# Nanobody substitutions against a four helix bundle protein

The target was a four helix bundle protein from the Bacteroidota/Chlorobiota group.

Target sequence: MIKSFKDLDIYQESYALAMEIFRETRQFPKEETFSLTSQIVRASRSVAANISEGWSKRQYEQIFKQQLVNALGSNGEIETWLDFAVDCNYLSKEVHGQLREKNEIVGKKINRLHQNWKNYGK

Starting nanobody, numbered sequentially along the chain: QLQLVESGGGLVQAGGSMRLSCAASRNIELYSMGWHRQAPGKQRELVAKIGDIVIKYADSVKGRFTISRDNTKNTVYLQMNSLKVEDTAVYYCAATDPYDRKTYWGQGTQVTVSS

Predicted structure:
């Protein structure tokens, strides 16, 4: 039984991805501290944050779905920032591929939840 | 409607190895899959859990057990090494879909570790 947003698979997996991304940004140049680094860290953390905020409001179906849309937006942003990171040679192609795949999985889980939630408003 | 069928249990000597399999009747992509166990007279406890990104183990099995999944075969595995008598239990496969917040359970497979 899920008693907290922390028990949700999509929360745990988006949080884990955000931590992996954070660890990789430690090697990014200091010039990116307030640009690419801040953007990818913000976007990746925002995915988990939108899930937790939405879960707290889940009895209001349209509000919850909007939070999931916000999470999907941040999820899409991460793809762009990862592409910049690899094209700038801050990430190896291998690490980029791994993070991109994980980000896609997280996006699929959020989208499935968004598409299927309408039954809980009963 | 998701059905889970465990296999691979049996009798094994302490220190030995055993691999459990859990076949699902449907695609398990996006499910959180896991193994639980229940020893006689005890509560069912989590052994290992595998999402698509995150893997968790109970402290008592960490380093000895490995959970894995093959979504193309709709199958989850538990490789159990360095088995101890204390690992004797019925092992259950579990699947959780966060959307419906329901856990599906298999019938269980007995693992007996003899000294």
């Amino acid at each position: 039984m899920i008693k907290s947003f922390k028990d949700l698979d999509i929360y745990q997996e988006s949080y884990a991805l955000a931590m992996e991304i954070f660890r990789e940004t430690r090697q990014f140049p200091k010039e990116e501290t307030f640009s690419l680094t801040s953007q990818i860290v913000r976007a990746s953390r925002s995915v988990a944050a939108n899930i937790s905020e939405g879960w707290s409001k889940r009895q209001y179906e349209q509000i919850f779905k909007q939070q999931l849309v916000n999470a999907l937006g941040s999820n899409g942003e991460i793809e762009t920032w990862l592409d910049f990171a690899v094209d700038c040679n801050y990430l190896s192609k291998e690490v980029h591929g791994q993070l991109r795949e994980k980000n896609e999985i997280v996006g699929k889980k959020i989208n499935r939840l968004h598409q299927n939630w309408k039954n809980y408003g009963k | 409607q998701l059905q889970l069928v465990e296999s691979g249990g049996g009798l094994v000597q302490a220190g030995g190895s055993m691999r459990l399999s859990c076949a699902a009747s449907r695609n398990i992509e996006l499910y959180s899959m896991g193994w639980h166990r229940q020893a006689p007279g005890k509560q069912r406890e989590l052994v290992a859990k595998i999402g698509d990104i995150v893997i968790k183990y109970a402290d008592s099995v960490k380093g000895r057990f490995t959970i894995s999944r093959d979504n193309t075969k709709n199958t989850v595995y538990l490789q159990m090494n360095s088995l101890k008598v204390e690992d004797t239990a019925v092992y259950y496969c579990a699947a959780t879909d966060p959307y419906d917040r329901k856990t599906y359970w298999g019938q269980g497979t007995q693992v007996t570790v003899s000294s």

All structures, and all effects of substitutions on binding, were computed rather than measured.

## 1. I53P

The first candidate carried I53P in the binder's CDR2, and predicted affinity decreased sharply. I53 had rested against target E13 and K102 and made a backbone hydrogen bond to E13. With proline, no reliable binding pose emerged. Proline lacks an amide hydrogen and restricts the backbone, so it may have been incompatible with that bonding geometry.

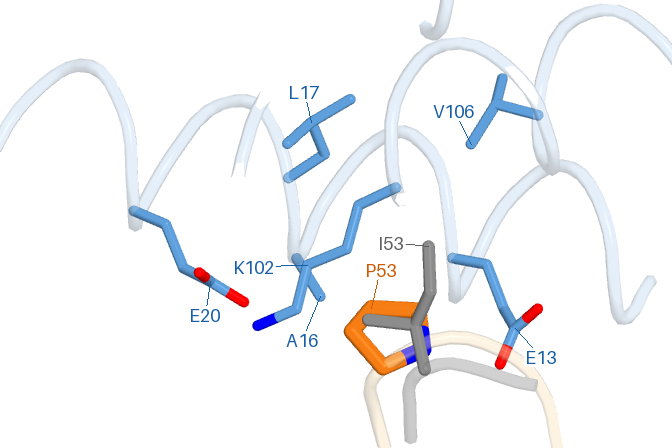
I53P laid onto the earlier pose near target E13 and K102, with the old side chain gray, the new one orange and target residues blue. These views use one predicted model apiece and draw its polar contacts as dashes; the description keeps to bonds found in a majority of the models.

## 2. E29R and Y99A

Combining E29R in CDR1 with Y99A in CDR3 left predicted binding about the same. E29 had formed a salt bridge with target K108, whereas R29 found no steady partner. Y99 had lain against target L113, N116, W117 and Y120, while A99 met R112 and N116 in a shifted pose.

Binder R101 gained contact with target Y120, and binder L30 lost target R112. Like charges also separated, binder D52 from target D9 and binder R101 from target R58. Gains and losses may have cancelled, and neither substitution was kept.

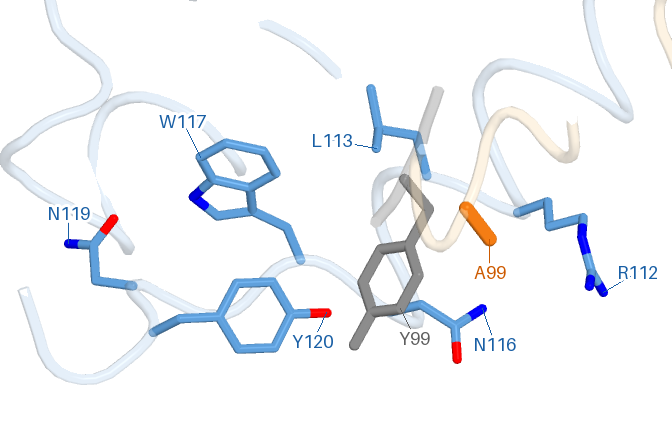
Y99A beside target R112, L113, N116, W117 and Y120.

## 3. I53L and D100L

I53L in CDR2 together with D100L in CDR3 was predicted to impair binding severely. I53 had engaged target E13 and K102, while D100 had only grazed target Y120. The candidate could not be placed with confidence. Leucine branches farther from the backbone than isoleucine and might have fitted poorly at 53, but the effects of the two substitutions could not be separated.

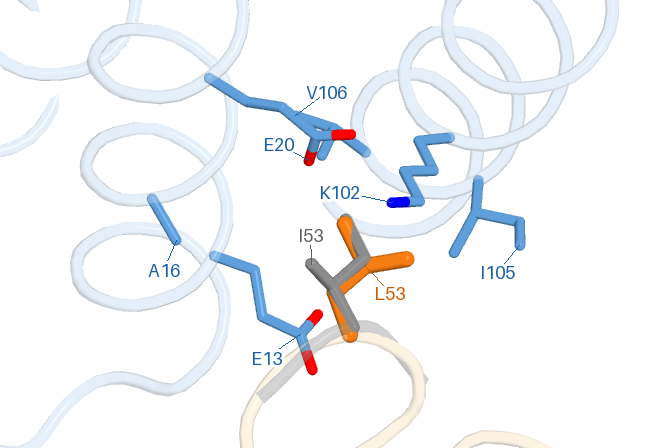
I53L among target E13, A16, K102 and I105.

## 4. G51D

With G51D in CDR2, predicted binding was greatly reduced. G51 had been in marginal contact with target D9 and E13, and the aspartate variant had no dependable pose. A carboxylate beside these acidic residues could have been repelled, or there may have been too little room for a side chain.

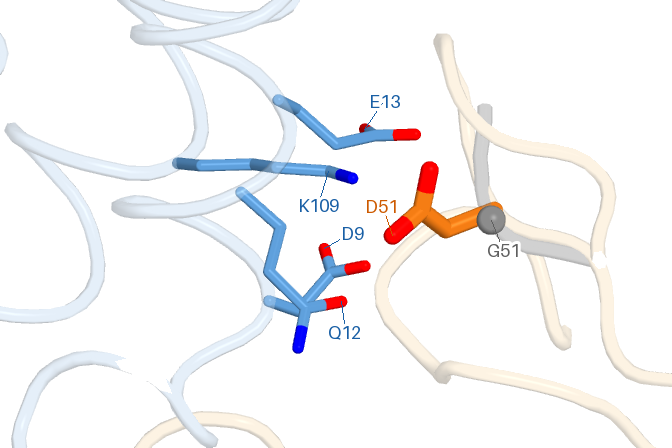
G51D laid onto the earlier pose, with target D9, Q12, E13 and K109.

## 5. S32K

The CDR1 substitution S32K caused a large decrease in predicted affinity. S32 had just brushed target D9. Although lysine could in principle pair with that aspartate, no convincing complex was obtained. Its length may have outweighed any benefit from the complementary charge.

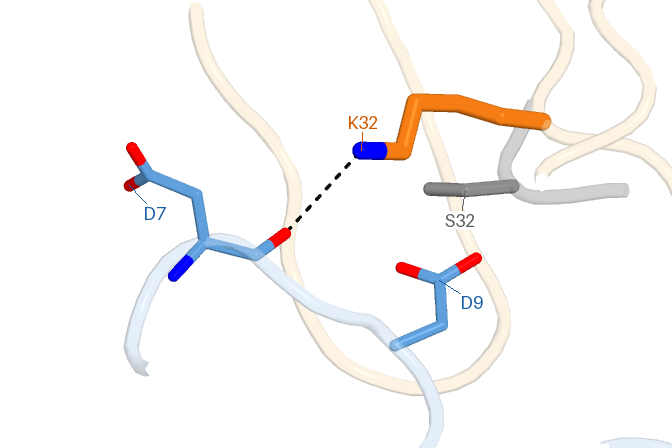
S32K near target D7 and D9.

## 6. S32Y

Placing tyrosine at the same position, S32Y, strongly impaired predicted binding. Serine's light touch on target D9 gave way to a model too uncertain to show new contacts. Since lysine and tyrosine differ chemically but are both much larger than serine, limited space was a plausible common explanation.

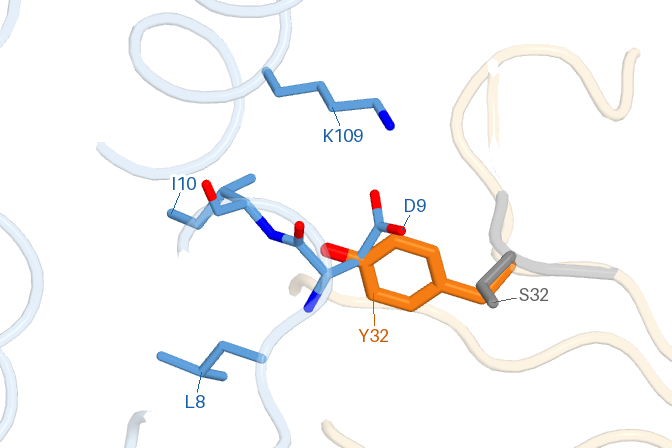
S32Y laid onto the earlier pose, with target L8, D9, I10 and K109.

## 7. Y99Q

Predicted binding was essentially unchanged by Y99Q in CDR3. The tyrosine had contacted target L113, N116, W117 and Y120, whereas glutamine only skimmed L113 and N116. Giving up so much contact at no evident cost suggested that the ring had contributed little net benefit. The starting design remained the current lead.

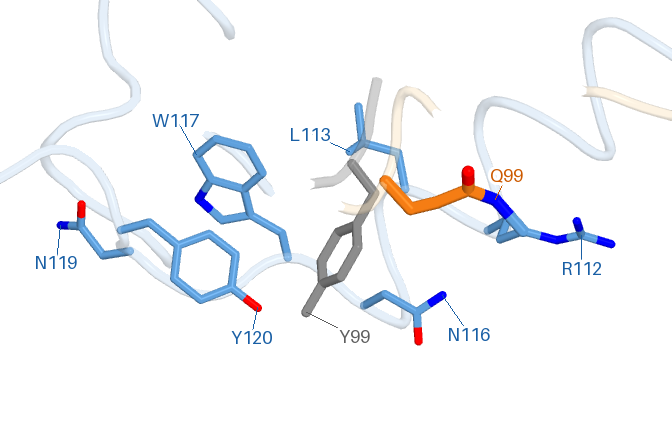
Y99Q alongside target L113, N116, W117 and Y120.

## 8. V54N

This candidate introduced V54N in CDR2, and predicted affinity fell steeply. V54 had sat against target E13 and made a backbone hydrogen bond to it. No trustworthy pose was found with asparagine. Valine favors an extended backbone, so a polar residue with different conformational preferences may have unsettled this segment.

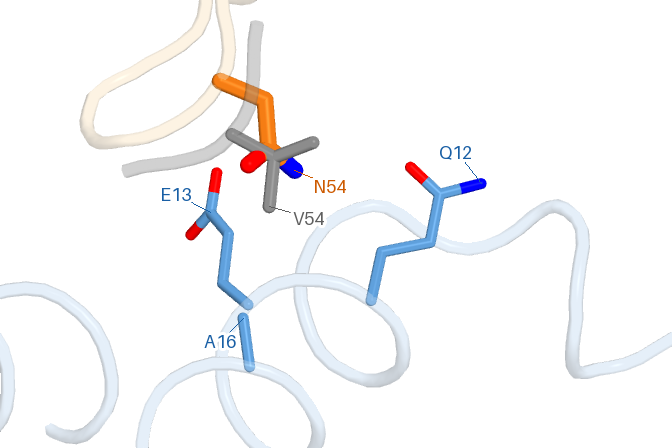
V54N next to target Q12, E13 and A16.

## 9. G51H and I53Y

The paired CDR2 substitutions G51H and I53Y greatly reduced predicted binding. G51 had lain at the edge of target D9 and E13, and I53 against E13 and K102. The new rings could not be assigned contacts because the pose was unreliable. Crowding near E13 was a reasonable inference, though either substitution could have been responsible.

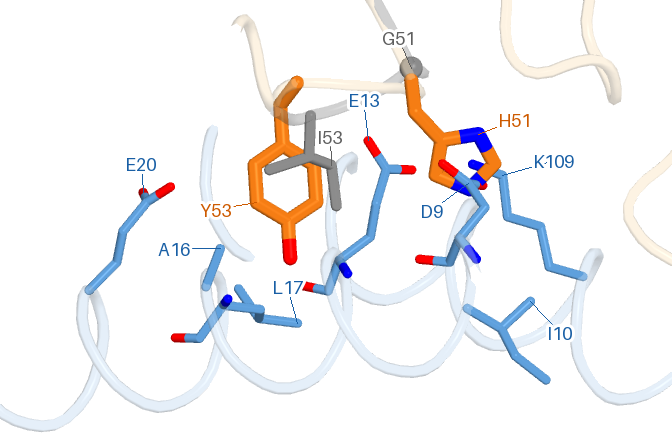
G51H and I53Y laid onto the earlier pose, with target D9, E13, A16 and E20.

## 10. Y99D

With Y99D in CDR3, predicted affinity increased. Of tyrosine's contacts with target L113, N116, W117 and Y120, aspartate retained only L113. The pose shifted, bringing binder P98 against target R112 and ending the close like-charge approaches of binder D52 to target D9 and binder R101 to target R58.

D99 formed no salt bridge, so the benefit may have come from the way the binder settled as a whole. Relief of repulsion was probably only part of it, since the same pairs had separated in candidate 2 without a net gain. This candidate became the current lead.

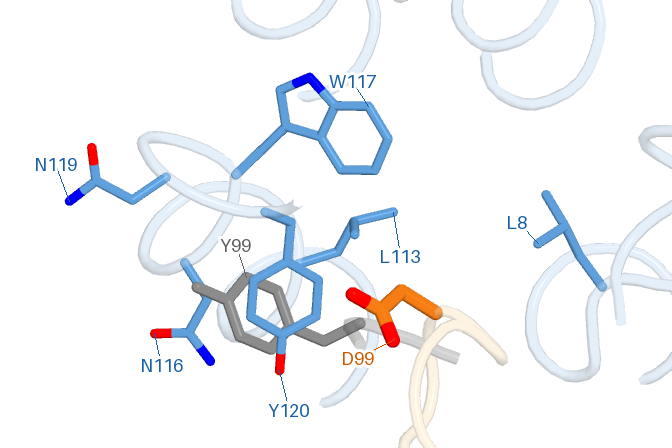
Y99D with target L113, N116, W117 and Y120.

## 11. E29Q and S32H

Adding E29Q and S32H to CDR1 of the current lead was predicted to weaken binding drastically. E29 had been salt-bridged to target K108, and S32 had lightly touched target D9. The candidate lacked a credible pose. Histidine fitted the pattern of large residues faring badly at 32, but the simultaneous loss of charge at 29 prevented a clean attribution.

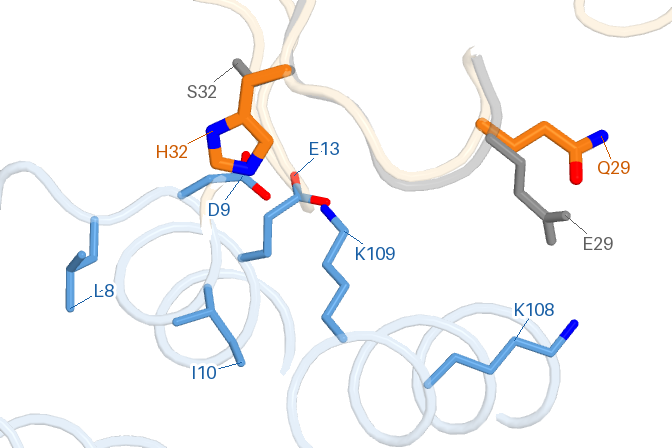
E29Q and S32H laid onto the earlier pose, with target D9, K108 and K109.

## 12. D100G

D100G in CDR3 made no appreciable difference to predicted affinity. In the current lead, D100 lay against target I2 and L8 and hydrogen-bonded to the backbone of D9. Glycine made only glancing contact with target M1 and I2. The contacts did not explain why this loss was tolerated, and D100 was retained.

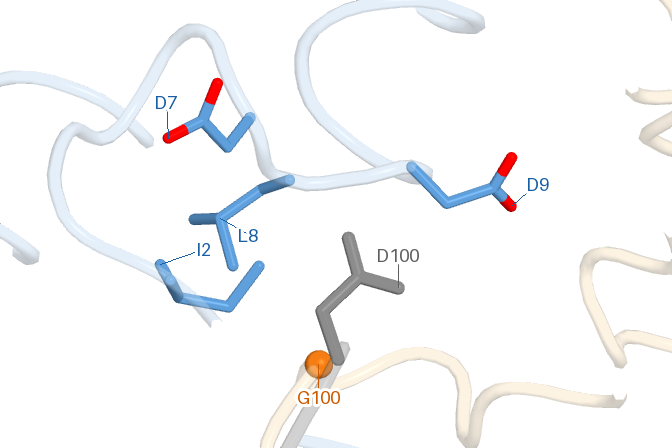
D100G near target I2, D7, L8 and D9.

## 13. V54I

Predicted binding was reduced by V54I in CDR2. Isoleucine preserved valine's packing and backbone hydrogen bond with target E13, and also reached Q12. The added contact therefore gave no obvious reason for the decline, although the larger side chain might have been a less comfortable fit. Valine stayed.

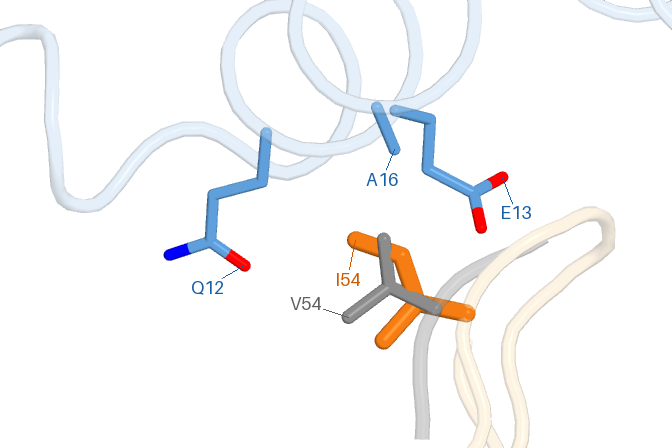
V54I beside target Q12, E13 and A16.

## 14. D99L

The CDR3 substitution D99L decreased predicted affinity. Aspartate had contacted target L113, and leucine touched both L113 and N116. Aspartate had now outperformed tyrosine and leucine despite making less contact, suggesting that hydrophobic coverage was not what this position needed. Its smaller size or its charge could have mattered, and the current lead stood.

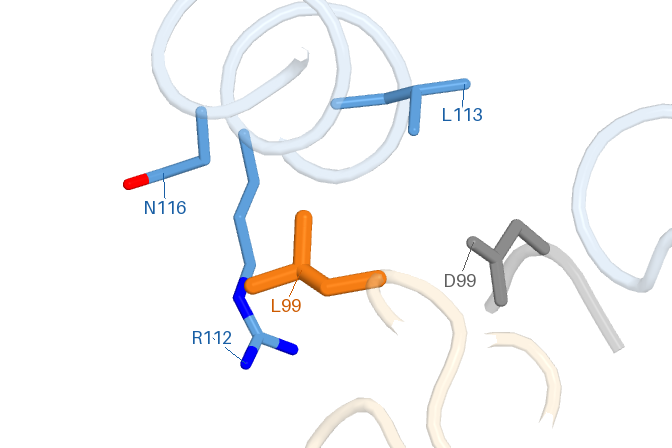
D99L with the old binder laid onto the new pose, near target R112, L113 and N116.

## 15. I53V and R101D

When I53V in CDR2 was combined with R101D in CDR3, predicted binding was severely impaired. I53 had engaged target E13 and K102, and R101 had leaned on target W117 and Y120. No well-defined complex resulted. Trimming the side chain at 53, replacing the long cation at 101 with a short anion, or both could have caused the loss.

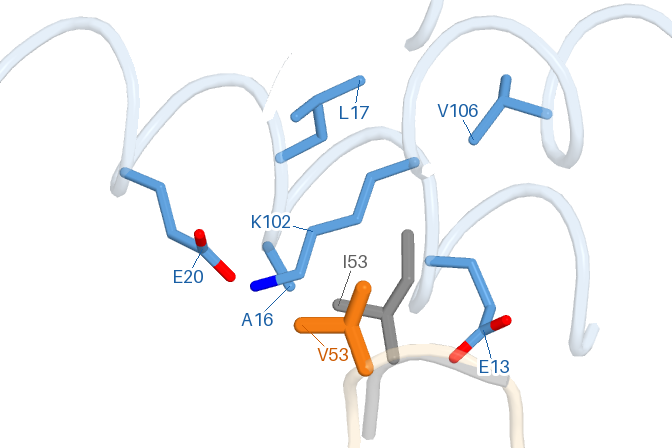
I53V laid onto the earlier pose, with target E13, A16, K102 and V106.

## 16. D99G and R101Y

Together, D99G and R101Y in CDR3 greatly increased predicted affinity. Where R101 had contacted target W117 and Y120, Y101 nestled against I2, L8 and L113 and hydrogen-bonded to the backbone of I10. Position 99 went from resting on target L113 to merely skirting R112, L113, N116 and W117, and binder P98 lost its contact with R112.

Tyrosine plausibly suited this site because its ring could cover aliphatic side chains while its hydroxyl could satisfy a backbone polar group. Glycine may have given the loop room or flexibility, but neither substitution was tested alone. Both were carried forward in the current lead.

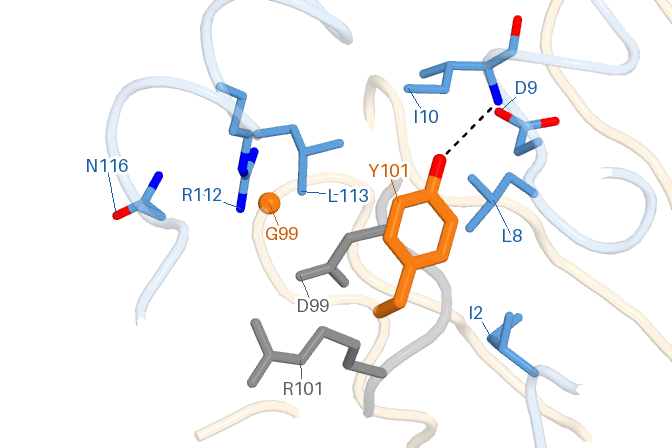
D99G and R101Y with target I2, L8, I10, R112 and L113.

## 17. I53V and G99Q

A candidate bearing I53V in CDR2 and G99Q in CDR3 showed a large drop in predicted affinity. V53 kept isoleucine's contacts with target E13 and K102, including the backbone hydrogen bond. Q99 pressed against target R112 and N116, which glycine had only grazed, and binder Y101 gained contact with target D9.

These contacts did not account for the drop. Both candidates containing I53V had fared very badly, which cast suspicion on it, but losing glycine's flexibility could also have mattered. Neither substitution was adopted.

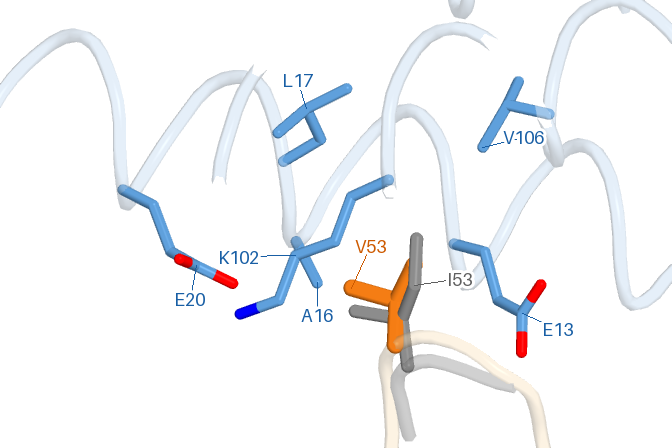
I53V among target E13, A16, K102 and V106.

## 18. L30W and P98D

L30W in CDR1 plus P98D in CDR3 left predicted binding roughly where it was. L30 had contacted target K108 and K109, while W30 contacted K108 and R112. D98 maintained proline's contact with target K109 but brought a negative charge close to target D9.

Elsewhere, binder K49 gained a hydrogen bond to the backbone of target D7, and binder I53 reached target I105. The new interactions may have offset the repulsion, and the current lead was kept.

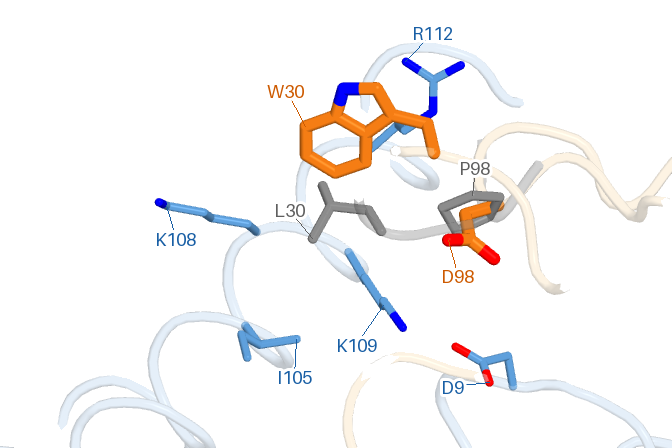
L30W and P98D with target D9, K108, K109 and R112.

## 19. V54N

V54N, this time made in the design carrying G99 and Y101, was predicted to impair binding. Valine's packing and backbone hydrogen bond with target E13 disappeared, leaving N54 without a stable contact. Binder D52 also lost its backbone hydrogen bond to E13, along with its like-charge proximity to that residue, and binder S32 came away from target D9.

The disturbance thus seemed to spread beyond the substituted residue. The penalty was smaller than in candidate 8, perhaps because the altered CDR3 helped hold the complex together. The substitution was not kept.

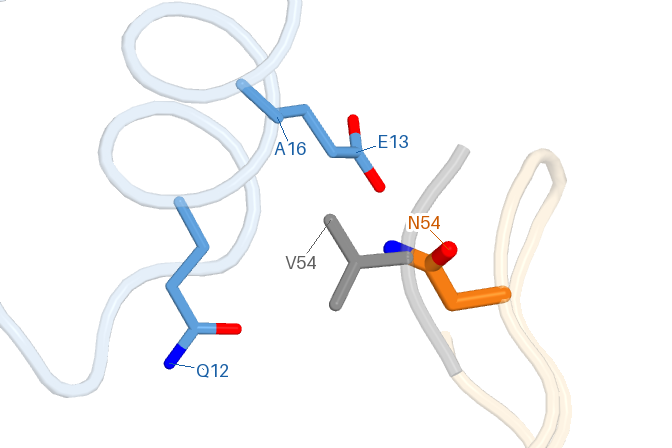
V54N near target Q12, E13 and A16.

## The best design and what the target favored

Candidate 16 ranked highest, differing from the start by Y99G and R101Y. Its predicted binding was far better than that of the starting design, and its interface was modelled with moderate confidence.

Final sequence: QLQLVESGGGLVQAGGSMRLSCAASRNIELYSMGWHRQAPGKQRELVAKIGDIVIKYADSVKGRFTISRDNTKNTVYLQMNSLKVEDTAVYYCAATDPGDYKTYWGQGTQVTVSS

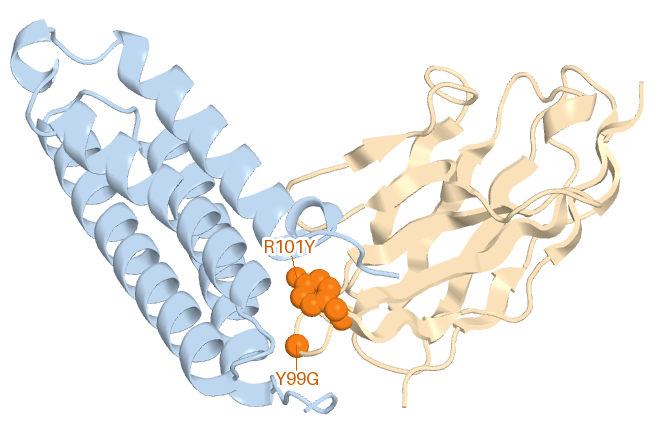
The whole final complex, with the target pale blue, the binder pale orange and the changes Y99G and R101Y marked by orange spheres.

The predictions favored an intact CDR2 segment in which binder D52, I53 and V54 each made a backbone hydrogen bond to target E13. D52 also contacted target I105 and formed a salt bridge with K109, while I53 reached K102. Isoleucine at 53 and valine at 54, both hydrophobic and beta-branched, were preferred, and every candidate that altered either ranked lower, even with a conservative replacement.

In CDR3, the favored combination was glycine at 99 with tyrosine at 101, the latter covering target I2, L8 and L113 and bonding to the backbone of I10. Around it, binder D97 formed a salt bridge with target R112, binder K49 hydrogen-bonded to target Q12, and binder L30 and P98 lay against target K109. Positions 30 and 98 tolerated a joint substitution, and position 100 accepted glycine in an earlier lead.

The predictions argued for keeping the binder's small S32 and G51 near target D9 and for avoiding proline at 53. They also gave no reward for bulk at 99, where more contact with the target did not translate into higher predicted affinity.